The target is a head-tail connector protein from Comamonadaceae.

Target sequence: MITSLDLARRYCRASTSDDVLLTLLVEAAEGLAEKFLNRKVFADQVALDAALADGTAGDSPMVANAQFRAAVLEMVSDRYDKRGDQPTPAAMTRAERILWTDRVGLGV

Starting binder sequence: MSAEDRELLRELLKTGFSERTARAILANPAKKELFRKARELSERNERPGELSEEEIDRQVEELKRELEAAGFGPADILTLSVMVYEGGQ

In silico complex, binder last:
Amino acid sequence: MITSLDLARRYCRASTSDDVLLTLLVEAAEGLAEKFLNRKVFADQVALDAALADGTAGDSPMVANAQFRAAVLEMVSDRYDKRGDQPTPAAMTRAERILWTDRVGLGV
Amino acid sequence: MSAEDRELLRELLKTGFSERTARAILANPAKKELFRKARELSERNERPGELSEEEIDRQVEELKRELEAAGFGPADILTLSVMVYEGGQ
Repeated sequence: MITSLDLARRYCRASTSDDVLLTLLVEAAEGLAEKFLNRKVFADQVALDAALADGTAGDSPMVANAQFRAAVLEMVSDRYDKRGDQPTPAAMTRAERILWTDRVGLGV
Repeated sequence: MSAEDRELLRELLKTGFSERTARAILANPAKKELFRKARELSERNERPGELSEEEIDRQVEELKRELEAAGFGPADILTLSVMVYEGGQ
């Protein structure tokens, strides 16, 4: 998990009683963000270096930045507040706009 | 461009801002000063025990108000608040 549970709790204004739910929401949102970016994202350089050594980093790995975590939090808070199975289209659009500059592989 | 401005540009790009947005922030004195303030708050949050959870939340809410008043959009305000909280990770 790249985006800390503490950060998700703060952004959602949630109590610790929601930690299991928030963990699931964060993991799902990080997967959506990675799919949009078309790259594997790692929590820090140590994690990226380990994945490079293991051959599991993929073609265009990146270390998470504040924009990545901000996009994840947009999706998490939307699902948390609306009890949705997925982020709404509006929340997805906001997250994608944040992530746009880090996106790779936009070929046909 | 000054040495400080080159360092701030690198930090803005590392945070995830596009080069265009990063240069626009540096060209606006009020926005540049607020980015420095956010960076300082992040560094304070990195130091164990310097800021309590309540103190960091209060400072982040004040920073958000200042960022909004200076014309930062909601996505950039969120990004900068995340940068500050990452200092406490």

All structures and binding outcomes below are computed predictions, not measurements.

## Mutant 1

The edit p.Val82Ser replaces a valine in binder helix 5 that packs against target Ala66, Arg69 and Ala70. It likely disfavors complex formation strongly. No reliable pose emerges, suggesting that a small polar side chain cannot replace valine on this largely nonpolar patch.

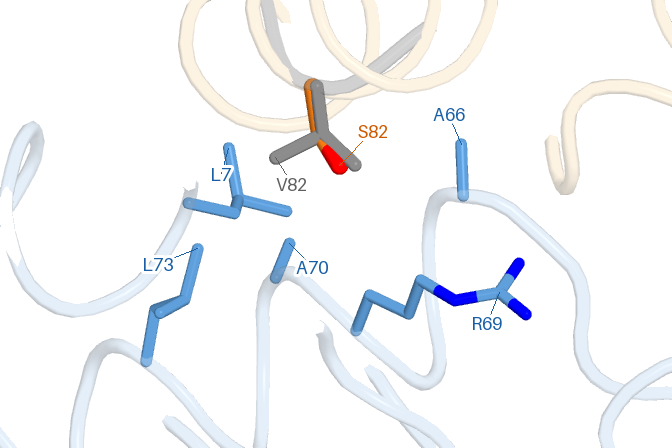
The p.Val82Ser variant laid onto the earlier pose, with the old side chain gray, the new one orange, and target Leu7, Ala66, Arg69, Ala70 and Leu73 blue. Each close-up shows one of several predicted models, with close polar atoms joined by dashes; the description keeps to bonds found in a majority of the models.

## Mutant 2

In p.Lys14Arg/p.Glu53Trp, the original residues graze target Asn65 and Arg10, respectively. Incorporating the pair is predicted to reduce affinity greatly. The binder's placement becomes uncertain, and such marginal contacts do not explain the loss.

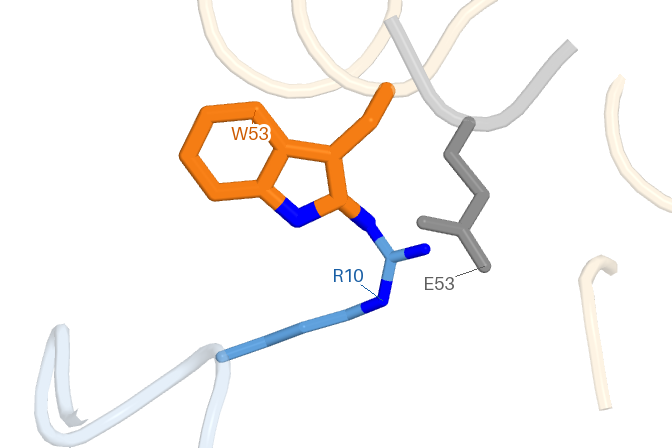
The p.Glu53Trp edit with target Arg10.

## Mutant 3

The edits p.Thr15Val/p.Glu86Gln alter a threonine with backbone-to-backbone hydrogen bonds to target Ala66 and Gln67, and a glutamate salt-bridged to target Arg69. The modelled complex binds about as tightly as the incumbent, still the starting design. Val15 keeps the backbone bonds, and Gln86 rests against target Leu7 and Arg69. A new salt bridge from binder Glu53 to target Arg10 may offset the lost one.

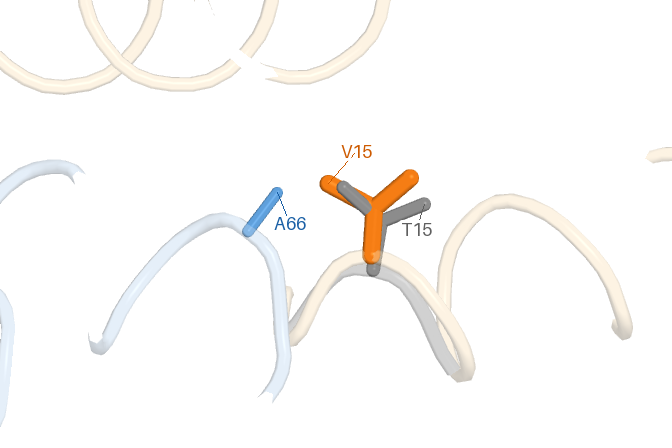
The p.Thr15Val edit with target Ala66.

## Mutant 4

The edit p.Ala75Glu changes a helix 5 alanine lying against target Ile98. It likely favors complex formation, and the mutant becomes the incumbent. Glu75 retains that contact and forms a salt bridge with target Arg97, which probably accounts for the gain, although binder Leu78 stops packing against target Glu74.

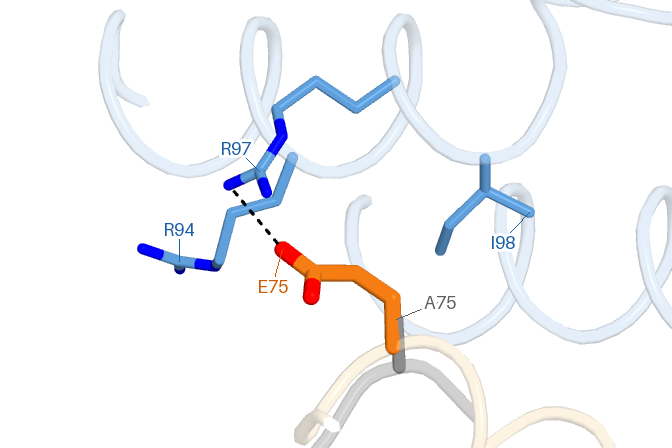
The p.Ala75Glu edit with target Arg94, Arg97 and Ile98.

## Mutant 5

The edits p.Leu67Ala/p.Gly88Ala fall in helices 4 and 5, at positions without persistent target contact. Incorporating them is expected to reduce affinity. Neither alanine engages the target and binder Leu78 regains target Glu74, so the contacts leave the decline unexplained.

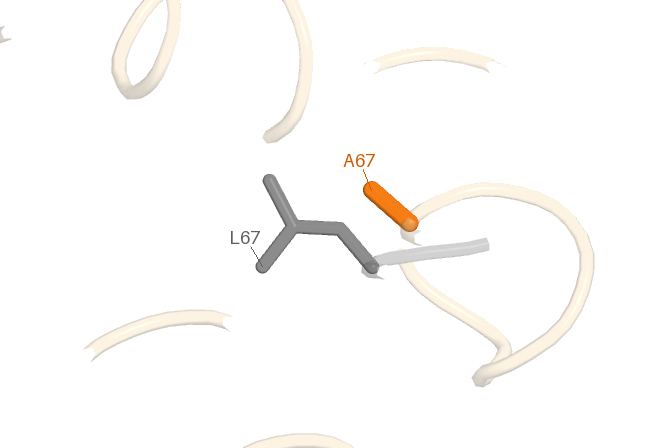
The p.Leu67Ala edit, with no target residue close enough to draw.

## Mutant 6

In p.Phe17Trp/p.Glu53Arg/p.Tyr85Glu, the phenylalanine brushes target Gln67, the glutamate brushes Arg10, and the tyrosine lies against Leu7, Arg10 and Tyr11. The complex is predicted to bind less tightly than the incumbent. Trp17 remains peripheral, Arg53 brings positive charge close to target Arg10, and Glu85 pairs with Arg10 but loses Tyr11. Binder Thr15 also loses its bond to target Ala66. Repulsion and reduced packing may together outweigh the new salt bridge.

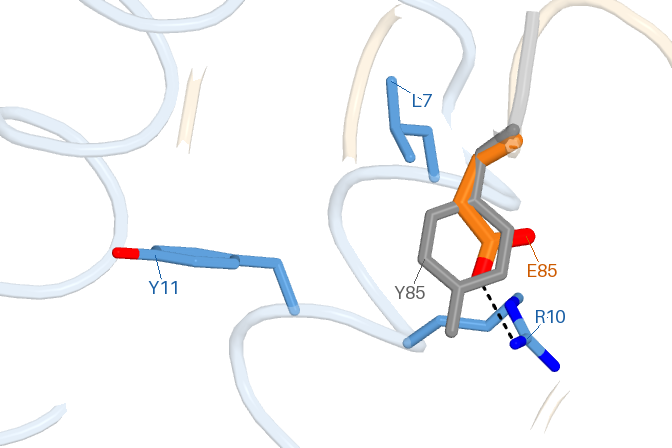
The p.Tyr85Glu edit with target Leu7, Arg10 and Tyr11.

## Mutant 7

The edit p.Asp57Lys replaces a helix 4 aspartate salt-bridged to target Arg10. It likely disfavors complex formation strongly. No dependable pose is found, plausibly because the charge reversal turns attraction to Arg10 into repulsion.

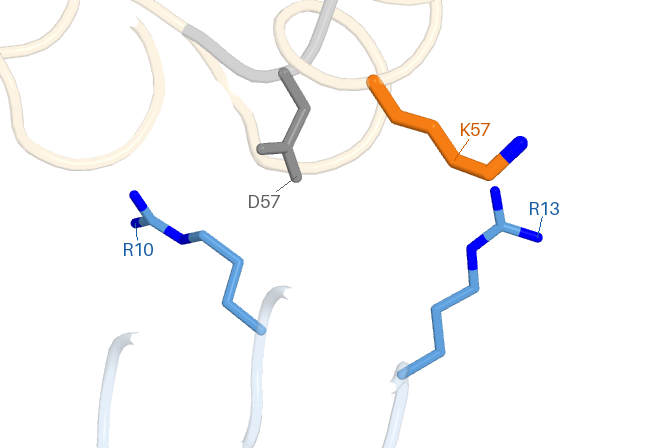
The p.Asp57Lys edit with target Arg10 and Arg13.

## Mutant 8

The edits p.Glu33Ala/p.Ser42Arg/p.Leu80Ile affect helices 3 and 5, at positions with no lasting target contact. Incorporating them is predicted to boost affinity, and all three join p.Ala75Glu in the incumbent. The new residues also lack steady contacts, while binder Glu86 shifts its packing from target Arg69 to Ala66, keeping the Arg69 salt bridge. The benefit may be indirect and cannot be assigned to one edit.

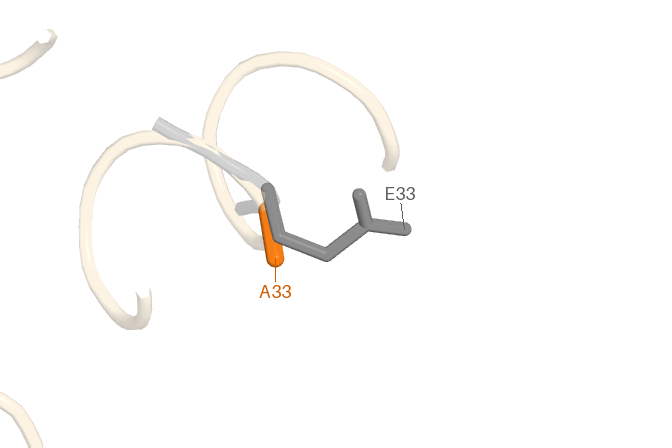
The p.Glu33Ala edit, with no target residue close enough to draw.

## Mutant 9

The edit p.Gly16Ala adds a methyl group to a loop residue that skims target Asn65, Gln67 and Thr101. The modelled complex binds far less tightly than the incumbent. Its arrangement is uncertain. Glycine may permit a backbone conformation or close approach that supports the hydrogen bonds of neighboring binder Thr15.

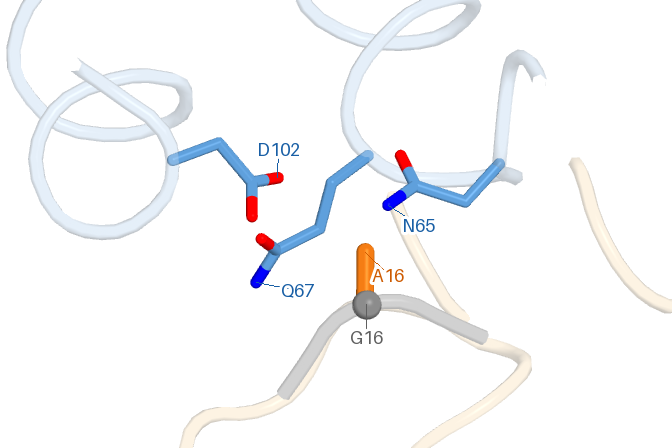
The p.Gly16Ala variant laid onto the earlier pose, with target Asn65, Gln67 and Asp102.

## Mutant 10

The edits p.Glu75Phe/p.Val82Phe/p.Glu86Ala replace the salt-bridge partners of target Arg97 and Arg69, along with the valine now seated against target Tyr11, Ala66 and Ala70. The combination likely disfavors complex formation strongly. No credible pose remains. Lost charge pairing and crowding by phenylalanine are both plausible causes, but cannot be separated here.

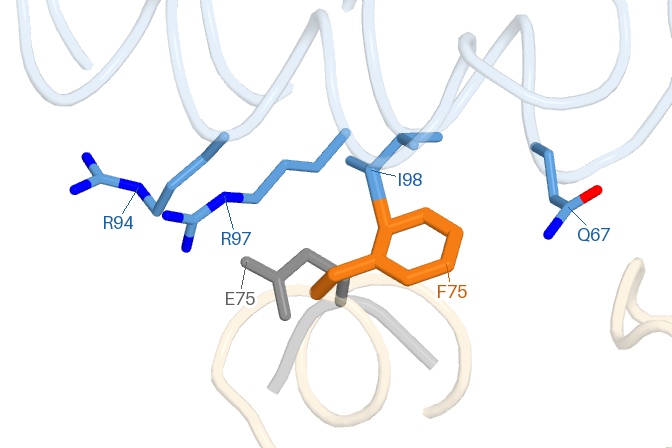
The p.Glu75Phe edit with target Gln67, Arg94, Arg97 and Ile98.

## Mutant 11

In p.Leu78Val/p.Ser81Gly, the leucine packs against target Tyr11 and Ala70, and the serine hydrogen-bonds to Tyr11. Incorporating both is expected to reduce affinity greatly. Val78 touches target Ala70 and Glu74, and Gly81 has no stable contact. Both positions thus release Tyr11, which probably costs more than is gained elsewhere, including a salt bridge from binder Asp57 to target Arg13.

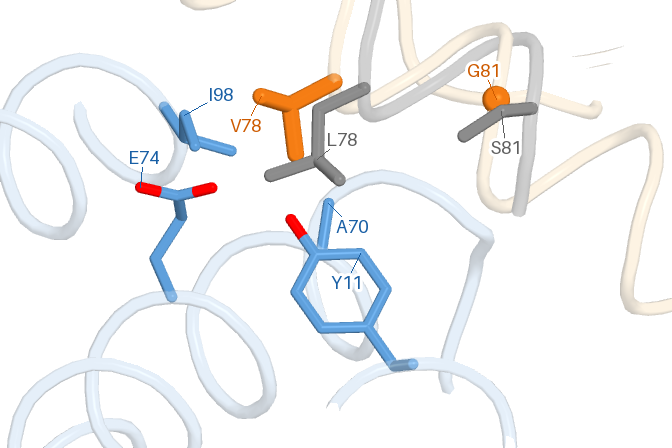
The p.Leu78Val/p.Ser81Gly edits with target Tyr11, Ala70, Glu74 and Ile98.

## Mutant 12

The edits p.Glu53Gln/p.Gln89Arg replace a glutamate near the like-charged target Asp6 and the terminal glutamine, which hydrogen-bonds to target Ser4 and Asp6. The complex is predicted to bind far less tightly than the incumbent. It has no well-defined pose. Arginine may fit the glutamine's site poorly or be repelled by target Arg10, though neither edit is tested alone.

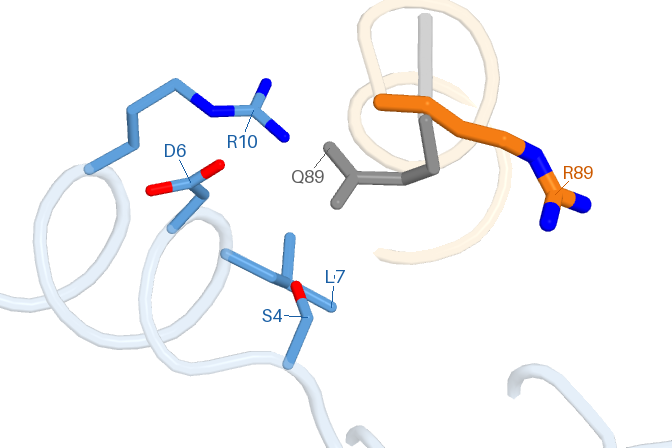
The p.Gln89Arg edit with target Ser4, Asp6, Leu7 and Arg10.

## Mutant 13

The edit p.Thr15Asn changes the helix 1 residue whose backbone bonds to target Ala66 and Gln67. It likely disfavors complex formation. Asn15 keeps the Gln67 bond but only packs against Ala66, and binder Glu75 loses packing against target Arg97. Since valine preserved both bonds in mutant 3, a β-branched side chain may help position this backbone.

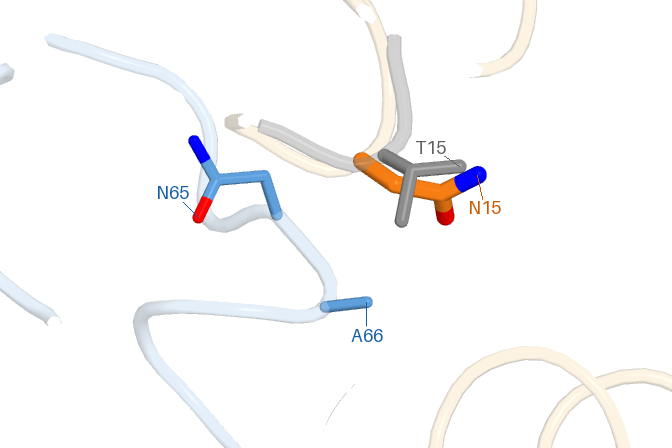
The p.Thr15Asn edit with target Asn65 and Ala66.

## Mutant 14

The edit p.Glu75Lys replaces the glutamate that pairs with target Arg97 and packs against Arg97 and Ile98. Incorporating it is predicted to reduce affinity greatly. Lys75 keeps only the Ile98 contact. Together with mutant 4, this suggests that the site rewards negative charge rather than side-chain length alone.

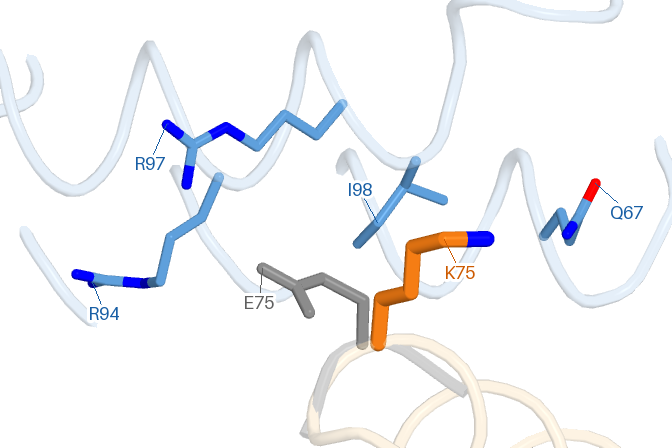
The p.Glu75Lys edit with target Gln67, Arg94, Arg97 and Ile98.

## Mutant 15

In p.Thr15Ile/p.Tyr85Leu/p.Glu86Pro, the threonine backbone bonds to target Ala66 and Gln67, the tyrosine covers Leu7, Arg10 and Tyr11, and the glutamate contacts Ala66 and pairs with Arg69. The modelled complex binds about as tightly as the incumbent, which is retained. The β-branched Ile15 preserves both bonds and packs against Ala66. Leu85 loses Tyr11, Pro86 makes only glancing contacts, and binder Leu78 leaves target Tyr11 and Ala70. New salt bridges from binder Asp57 and Glu61 to target Arg13 may compensate.

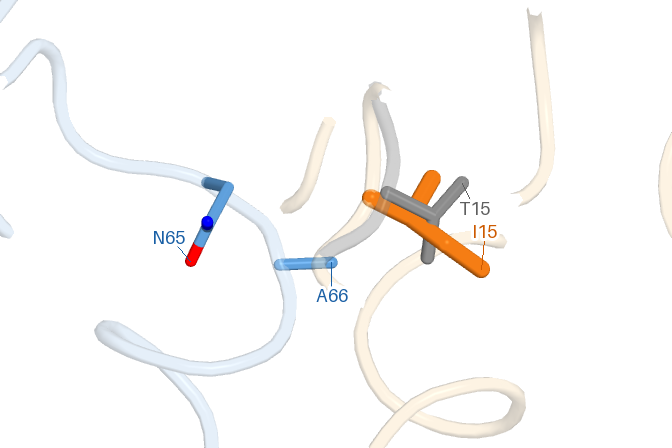
The p.Thr15Ile edit with target Asn65 and Ala66.

## Mutant 16

The edits p.Asp57Glu/p.Leu78Gln/p.Tyr85Phe alter the aspartate paired with target Arg10, the leucine against Tyr11 and Ala70, and the tyrosine against Leu7, Arg10 and Tyr11. Together they likely disfavor complex formation strongly. Glu57 pairs with target Arg13 instead, and Phe85 loses Tyr11. Gln78 keeps leucine's contacts and adds hydrogen bonds to target Tyr11, Glu74 and the Ala70 backbone. These may not repay the cost of burying a polar amide and losing the Arg10 salt bridge.

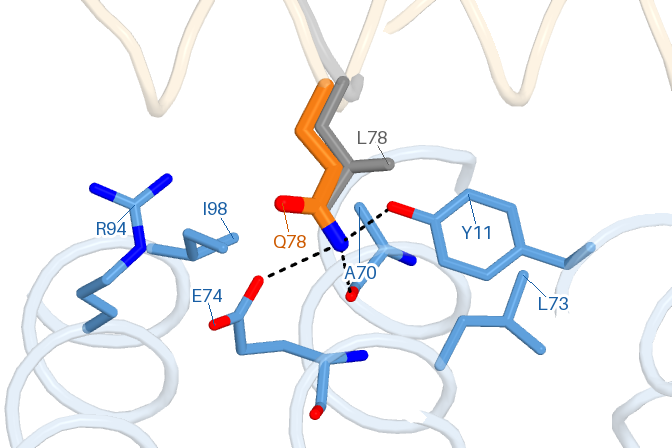
The p.Leu78Gln edit with target Tyr11, Ala70, Leu73, Glu74, Arg94 and Ile98.

## Mutant 17

In p.Leu67Ala/p.Tyr85His, the leucine has no steady target contact, while the tyrosine rests on target Leu7, Arg10 and Tyr11. Incorporating both is expected to boost affinity, and the mutant becomes the incumbent. His85 still packs against Arg10 and Tyr11 and now hydrogen-bonds to Arg10, while binder Gln89 takes up contact with Leu7. Ala67 remains outside the interface. The smaller polar ring offers a plausible explanation, but its contribution is not isolated.

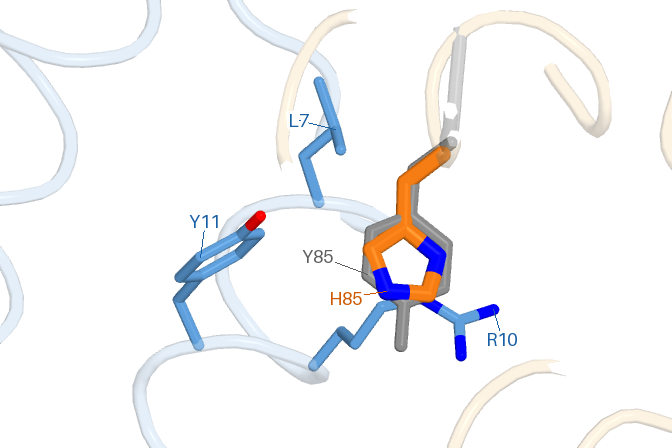
The p.Tyr85His edit with target Leu7, Arg10 and Tyr11.

## Final design and target preferences

Mutant 17 is the best design overall, carrying p.Glu33Ala/p.Ser42Arg/p.Leu67Ala/p.Ala75Glu/p.Leu80Ile/p.Tyr85His. Its interface is confidently modelled, and it is predicted to bind far better than the starting binder.

Final binder sequence: MSAEDRELLRELLKTGFSERTARAILANPAKKALFRKARELRERNERPGELSEEEIDRQVEELKREAEAAGFGPEDILTISVMVHEGGQ

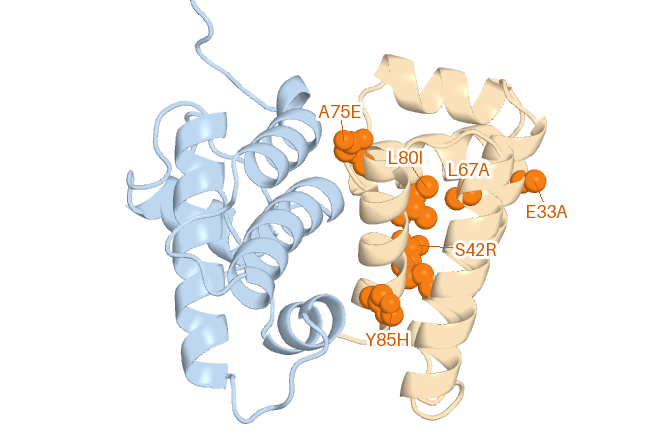
The final complex, with the target pale blue, the binder pale orange, and side chains that differ from the start as orange spheres.

The predictions favor a binder whose helix 5 lays nonpolar side chains, Leu78 and Val82, against target Tyr11, Ala66 and Ala70. Binder Thr79 packs against target Ala66 and Gln67, and binder Ser81 hydrogen-bonds to target Tyr11. Around this core, they favor acidic residues at binder positions 57 and 75, facing target Arg10 and Arg97. Backbone bonds to target Ala66 and Gln67 appear best served by a β-branched residue at binder position 15, followed by glycine.

Toward the binder's C-terminus, the best design uses histidine at 85 against target Arg10 and Tyr11, and glutamine at 89 against Ser4, Asp6 and Leu7. The salt bridge from binder Glu86 to target Arg69 seems replaceable when other contacts compensate. The predictions argue against positive charge at binder position 57 or 75, serine at 82, asparagine at 15 and even a methyl group at 16. Less certainly, because these edits came in combinations, they also argue against shortening Leu78 or making it polar, removing the Ser81 hydroxyl, and placing bulky side chains at 82 or 89.